# Design review: a nanobody against a DUF4265 domain-containing protein

The target was a DUF4265 domain-containing protein from Archangiaceae.

Target sequence: MTGTSTAQHVKILFRLEQDEDGYPPVSAETLWAITMDENLYKLDNIPFFATGIAVEDVVRAELEAGQLLYKEVVHPSGHSTFRVVVYNHDEVPEVRETFKQLGCLTEQSHLRGLIAIDVPPSVSWDELKRVLNTGREQDRWDYEEACLARS

Starting nanobody, numbered sequentially rather than by an antibody scheme: QVQLVESGGGVVQPGRSLRLSCAASGFIGFILDMGWYRQAPGKQRELVASINDLSGYINYADSVKGRFTISRDNSKNTMYLQMNSLKPEDTAVYYCATKTWSFSTGESVEHWGQGTQVTVSS

The two are predicted to dock like this:
Amino acid sequence: MTGTSTAQHVKILFRLEQDEDGYPPVSAETLWAITMDENLYKLDNIPFFATGIAVEDVVRAELEAGQLLYKEVVHPSGHSTFRVVVYNHDEVPEVRETFKQLGCLTEQSHLRGLIAIDVPPSVSWDELKRVLNTGREQDRWDYEEACLARS
Amino acid sequence: QVQLVESGGGVVQPGRSLRLSCAASGFIGFILDMGWYRQAPGKQRELVASINDLSGYINYADSVKGRFTISRDNSKNTMYLQMNSLKPEDTAVYYCATKTWSFSTGESVEHWGQGTQVTVSS
Repeated sequence: MTGTSTAQHVKILFRLEQDEDGYPPVSAETLWAITMDENLYKLDNIPFFATGIAVEDVVRAELEAGQLLYKEVVHPSGHSTFRVVVYNHDEVPEVRETFKQLGCLTEQSHLRGLIAIDVPPSVSWDELKRVLNTGREQDRWDYEEACLARS
Repeated sequence: QVQLVESGGGVVQPGRSLRLSCAASGFIGFILDMGWYRQAPGKQRELVASINDLSGYINYADSVKGRFTISRDNSKNTMYLQMNSLKPEDTAVYYCATKTWSFSTGESVEHWGQGTQVTVSS
């Protein structure tokens, strides 16, 4: 076997610190990742609550009690992570298409109106911020910056 | 902003029942929890019952356990408080409230209704 490996998708557990108001509303989140090397994994979906991480980040995780536990980002991907809560839930498909047209990927949660947004480094930052801020100003959504890549 | 409007208050005899409703309208946002509070004359406002939005965990004040039931209908953005076996000590202004999370500030925001009077007297 010369240099061939079958990438395996694994789940990485992210422990979340809930504040006194109960946010985030869960104490843990799992993300899909692809095994890269010993204890190194490339994230393969968008976090809904974990902060400071983005899609395609290479993270270190260690097996503890049968679960891969996130420890740190080893190689930032240059992606950013945003979250949007859409006030009119019927608009979610339209909102997702808006960010897709900017070059982003989105995932919709089972929590009503919450969308996670992956922003590749190729996306125009000025256009993204204009869209995000316009929608907030028009009372279409609220948003947070969960992970900002270096601009 | 979210607006909360209570209804269903009134004057009733001890042992009877009332059902309060709280209708939410406007821009509701990301809800953390919702609940009922009450304030009797000369007393501080106190929690009666609350629901954590995501988990559905319900918390009751000890004084109302077994007599009051909180519920919700998310399709109508409405919360209810069924109050059975009412006692004179339940007399108060009842407020509905919700706590939301502001992504822009990273803080919770409390939203309150104007209240509905419940009077239990013989």

All structures and binding effects described here were computed, not measured.

## Variant 1

F27→W + S108→Y was predicted to destabilize the complex relative to the starting design. In CDR1, F27 had rested against target Y87 and D139, while S108 in CDR3 had hydrogen-bonded to target D21. The variant could not be placed reliably on the target, so crowding by the larger rings was only a possible explanation.

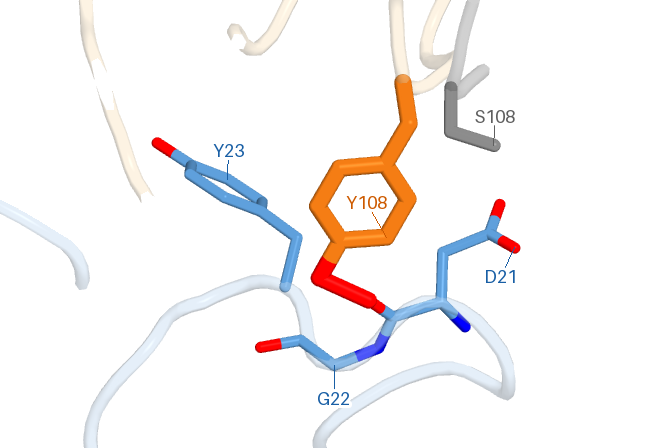
S108→Y near target D21, G22 and Y23, with the old side chain in gray, the new one in orange and target residues in blue. Each close-up shows one of several predicted models, with close polar atoms joined by dashes; the discussion ignores those that don't recur across predictions.

## Variant 2

K99→R + W101→Y left predicted stability essentially unchanged, and the starting design was kept. In CDR3, K99's salt bridge to target D21 gave way to a hydrogen bond from arginine to that residue's backbone. Y101 lay against target Y23, as the tryptophan had, and hydrogen-bonded to target D19 instead of packing against it. These exchanges may have roughly cancelled.

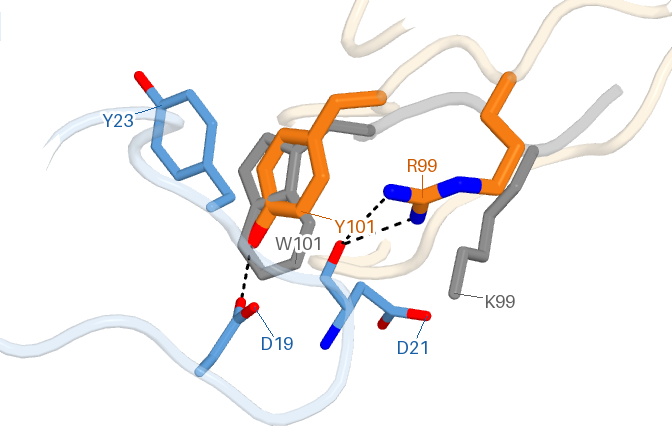
W101→Y and K99→R beside target D19, D21 and Y23.

## Variant 3

With S102→T + F103→L, the complex was predicted to be less stable. In CDR3, S102 had only grazed target D142, but F103 had nestled among target Y23, R83, V85, L114 and D142 through E144, with a backbone hydrogen bond to D142. No dependable binding geometry emerged, though leucine plausibly covered this largely β-strand surface less well than the flat ring.

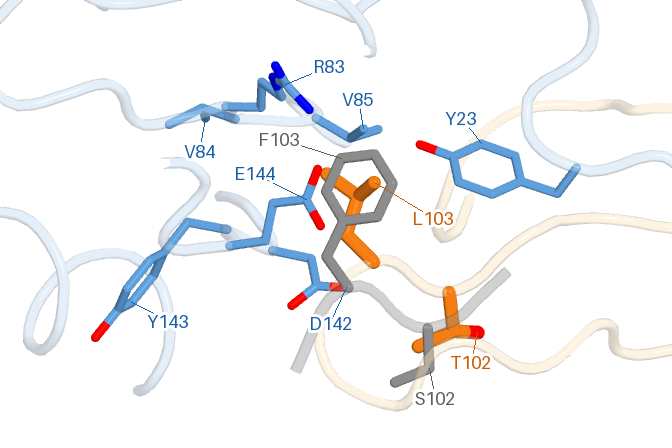
F103→L and S102→T with target Y23, R83, V85 and D142 through E144.

## Variant 4

L32→V + S104→T was predicted to destabilize the complex severely. L32 in CDR1 had touched target D21 and Y23, and S104 in CDR3 had met target R136 and made a backbone hydrogen bond to target D142. Both replacements branch near the backbone and might have constrained the loops, but the modelled arrangement was too uncertain to tell.

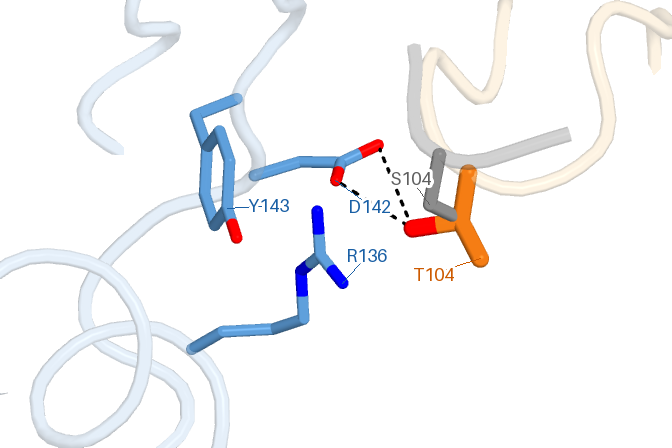
S104→T near target R136, D142 and Y143.

## Variant 5

I28→K + F30→L + W101→R + S108→T was predicted to stabilize the complex greatly and became the best design so far, with all four mutations carried forward.

In CDR1, I28 had lacked a steady partner, whereas K28 lay against target Y87 and formed a salt bridge with target D139. L30 kept the phenylalanine's contacts with target Y23 and L111 but exchanged F49 for V85 and L114. In CDR3, R101 stayed against target Y23 and turned packing on target D19 into a salt bridge. T108 still touched target D21, without the serine's hydrogen bond.

Elsewhere, binder I31 and N77 engaged target R112, binder R72 came near that like charge, and binder F27, L32 and K99 lost some packing. Pairing positive side chains with the target's acidic loops probably helped, although no mutation could be credited alone.

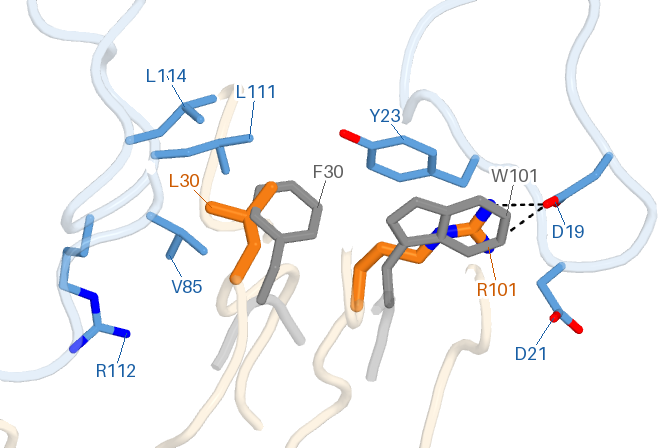
F30→L and W101→R among target D19, Y23, V85, L111 and L114.

## Variant 6

For I31→V + M34→V, the prediction was a less stable complex than variant 5. Both mutations shortened CDR1 side chains. I31 had leaned on target R112, whereas V31 only brushed target L111, and V34 lacked the methionine's faint contact with target R112. Reduced reach toward this loop may have been the cost.

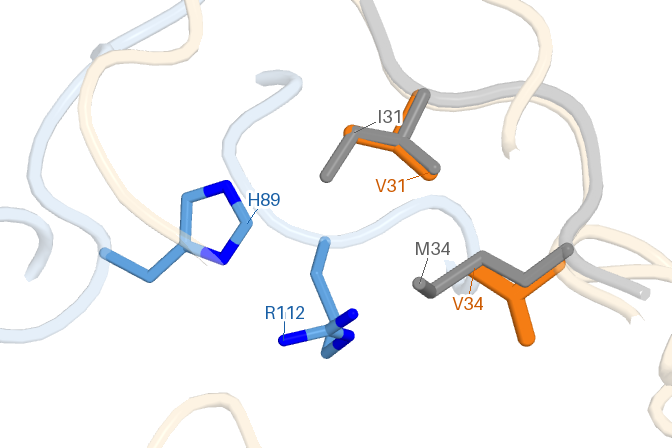
I31→V and M34→V near target H89 and R112.

## Variant 7

L30→H + R101→Y brought a large predicted destabilization, and the binder's position could not be settled. L30 had sat among target Y23, V85, L111 and L114, a hydrophobic setting that probably suited polar histidine poorly. Tyrosine at 101 had been tolerated in variant 2, but there it replaced tryptophan; here it removed the charge that paired with target D19.

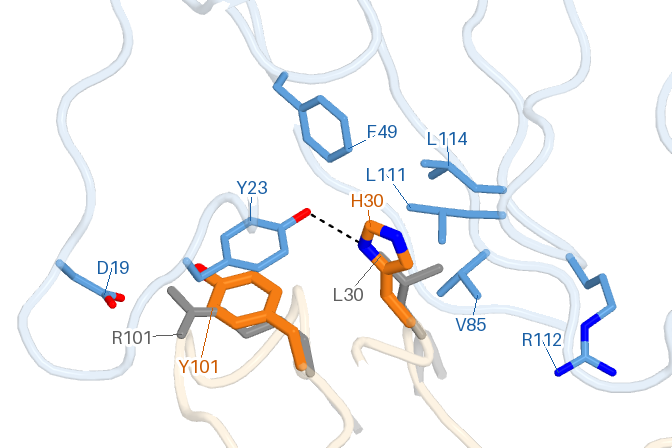
L30→H and R101→Y with target D19, Y23, V85, L111 and L114.

## Variant 8

Together, G29→I + L54→Y + F103→K + G106→H were predicted to destabilize the complex strongly. K103 formed a salt bridge with target E144 and a hydrogen bond to target Y23, but gave up the ring's packing against target R83, L114, D142 and Y143. In CDR2, Y54 added target V26 and H110 to the leucine's contacts, while I29 and H106 stayed peripheral. Binder I31 and N74 lost interactions with target R112. The new polar contacts may have been poor compensation for a buried phenylalanine.

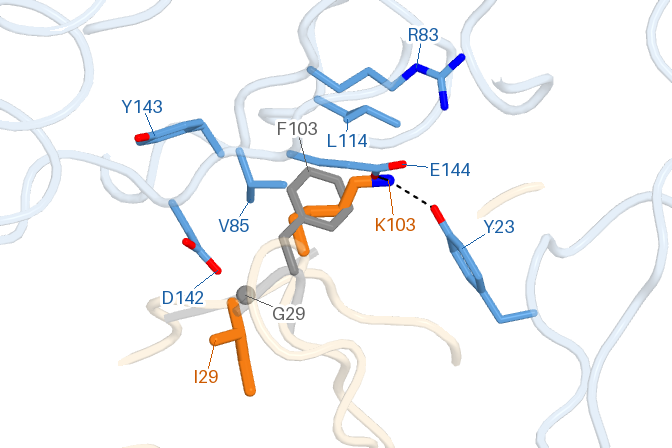
F103→K and G29→I with target Y23, R83, V85, L114 and E144.

## Variant 9

N52→D + E107→R was predicted to stabilize the complex relative to variant 5, and both mutations joined the best design so far. Position 52 in CDR2 had no steady target contact before or after. E107 in CDR3 had none either, but R107 formed a salt bridge with target D21, which also gained a salt bridge from binder R101 and a backbone hydrogen bond from binder T108. Reversing the charge beside this acidic loop was the likelier cause, though it was not tested alone.

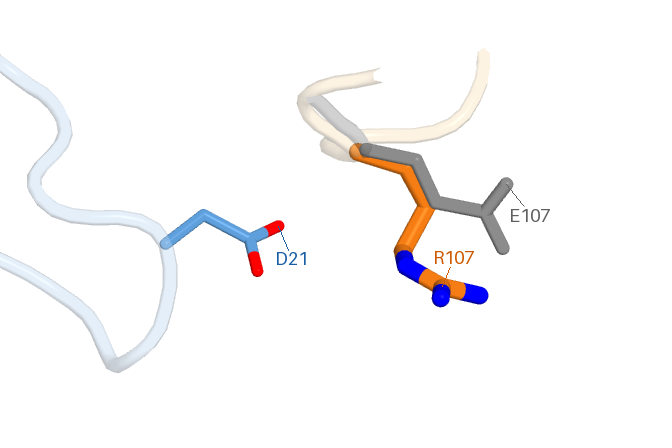
E107→R beside target D21.

## Variant 10

D53→G + R101→W + S102→T + F103→L sharply lowered predicted stability compared with variant 9. D53 in CDR2 had paired with target R112, and R101 with target D19 and D21. Neutral replacements could not supply those salt bridges, and the F103 ring was removed as well. These losses probably mattered, but there was no trustworthy model of the new interface.

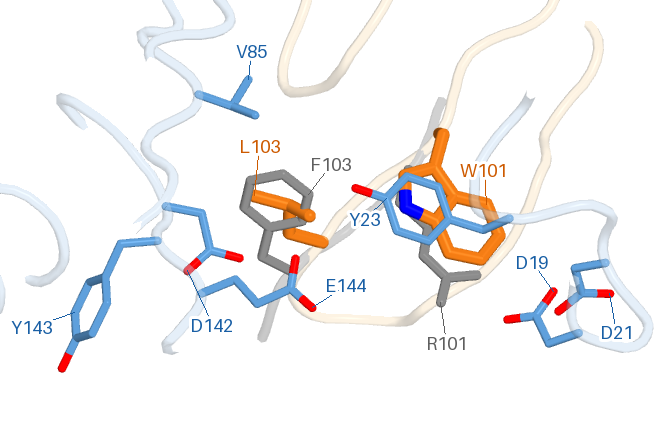
F103→L and R101→W near target D19, D21, Y23, V85 and D142.

## Variant 11

The combination L30→V + L32→W + M34→F + S104→N was predicted to destabilize the complex. V30 kept the leucine's partners, W32 reached target P25 as well as Y23, and F34 made no steady contact. N104 retained the backbone hydrogen bond to target D142 but lost the serine's additional one. Binder D53 lost its salt bridge to target R112, as did binder R101 and R107 theirs to target D21. The extra bulk may have shifted the loops enough to separate these charges.

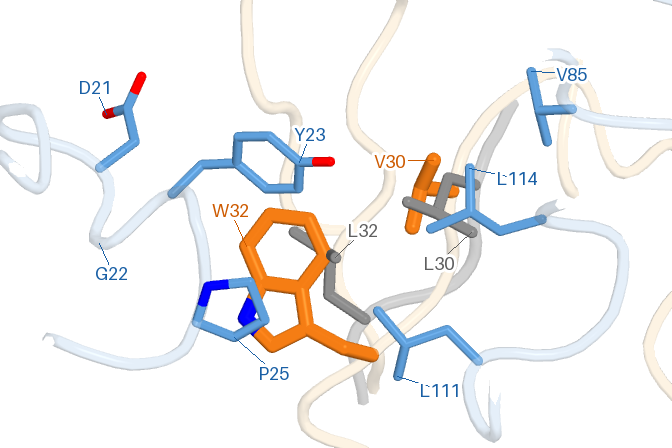
L30→V and L32→W among target Y23, P25, V85, L111 and L114.

## Variant 12

D53→G + L54→Y + R101→Y + T108→S gave a much less stable predicted complex. G53 lost the salt bridge to target R112, and Y101 kept target Y23 but lost the bridges to D19 and D21. S108 preserved the threonine's contacts. Y54 spread beyond target V26, F49 and L111 to P25 and H110. As in variant 8, broader packing at 54 apparently could not offset losses elsewhere.

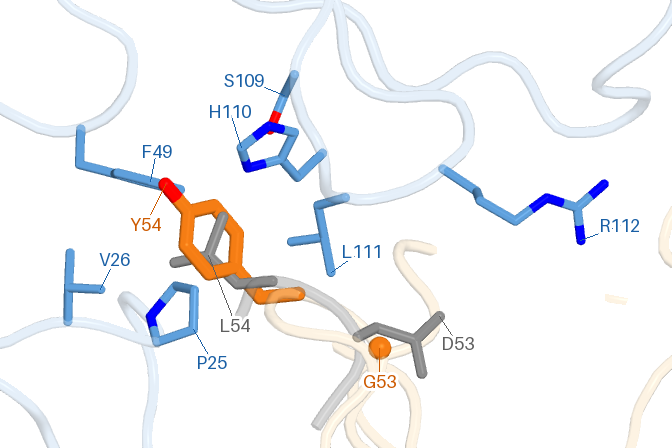
L54→Y and D53→G with target P25, V26, F49 and H110 through R112.

## Variant 13

I31→M + R101→W + F103→R + R107→K was predicted to destabilize the complex markedly, leaving no reliable bound arrangement. I31 had only skimmed the target in variant 9, whereas R101 and R107 had held the acidic loop around target D21. Removing the charge at 101 while introducing one near target V85 and L114, where F103 had sat, plausibly mismatched both sites.

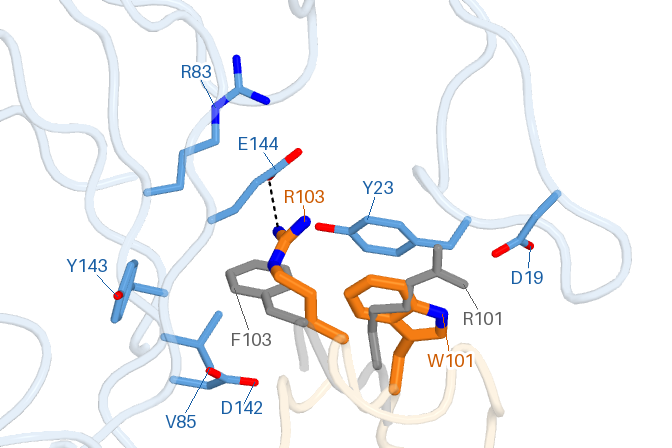
F103→R and R101→W near target D19, Y23, R83, V85 and E144.

## Variant 14

R101→K + F103→L reduced the predicted stability of the complex. K101 reproduced the arginine's salt bridges to target D19 and D21 and its packing on Y23. L103 gained target V84 but lost R83, D142 and Y143, including the backbone hydrogen bond to D142. Binder L30 also slipped away from target L111 and L114. The contacts implicated the missing ring more than the lysine, without separating their effects.

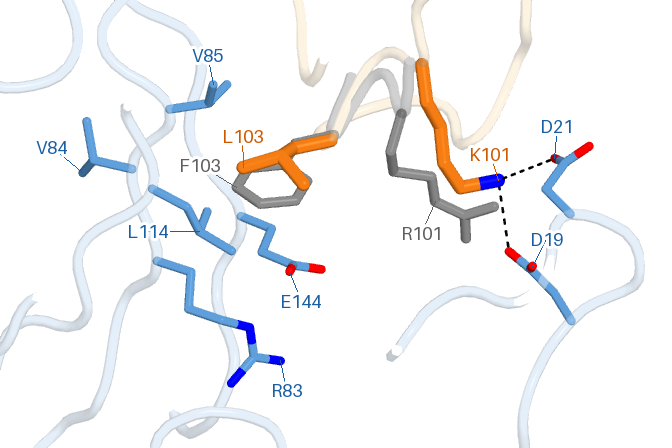
F103→L and R101→K with target D19, D21, V84, V85, L114 and E144.

## Variant 15

With L30→P + L32→I + L54→A + R107→K, a large destabilization was predicted. Of the leucines' former partners, P30 kept only target V85 and A54 only target L111, while I32 still met target Y23. K107 made no steady contact, and target D21 lost its salt bridges to binder positions 101 and 107. Thinner hydrophobic packing and lost charge pairing probably both contributed.

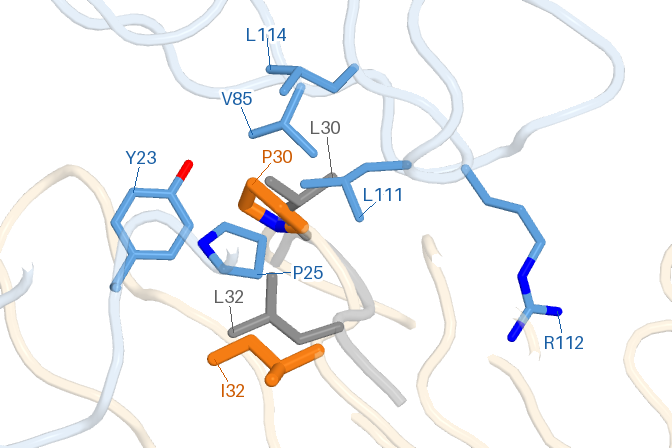
L30→P and L32→I near target Y23, P25, V85, L111 and L114.

## The best design and what the target wants

Variant 9 was the best overall, with a predicted complex far more stable than that of the starting design. It carried I28→K + F30→L + N52→D + W101→R + E107→R + S108→T.

Final sequence: QVQLVESGGGVVQPGRSLRLSCAASGFKGLILDMGWYRQAPGKQRELVASIDDLSGYINYADSVKGRFTISRDNSKNTMYLQMNSLKPEDTAVYYCATKTRSFSTGRTVEHWGQGTQVTVSS

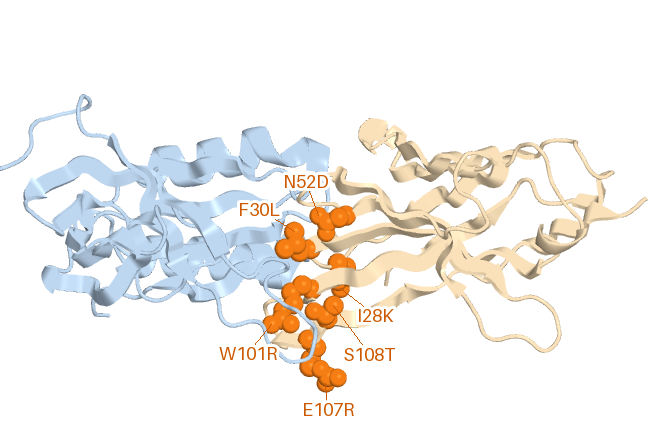
The whole final complex, with the target in pale blue, the binder in pale orange and side chains that differ from the start as orange spheres.

The predictions favored a hydrophobic center: phenylalanine at binder 103 over target V85, L114 and D142 through E144, leucine at 30 against target Y23, V85, L111 and L114, and leucines at 32 and 54 by target Y23 and F49, respectively. Around it they favored complementary charges, with binder R101 and R107 facing the target's D19/D21 loop, K28 facing target D139, and D53 facing target R112. The small polar residues S104 and T108 supplied hydrogen bonds to target D142 and D21.

The predictions argued against replacing F103 with leucine or a positive residue, neutralizing 53 or 101, putting histidine or proline at 30, and enlarging S104. Every variant combined mutations, so these preferences at single positions remained inferences.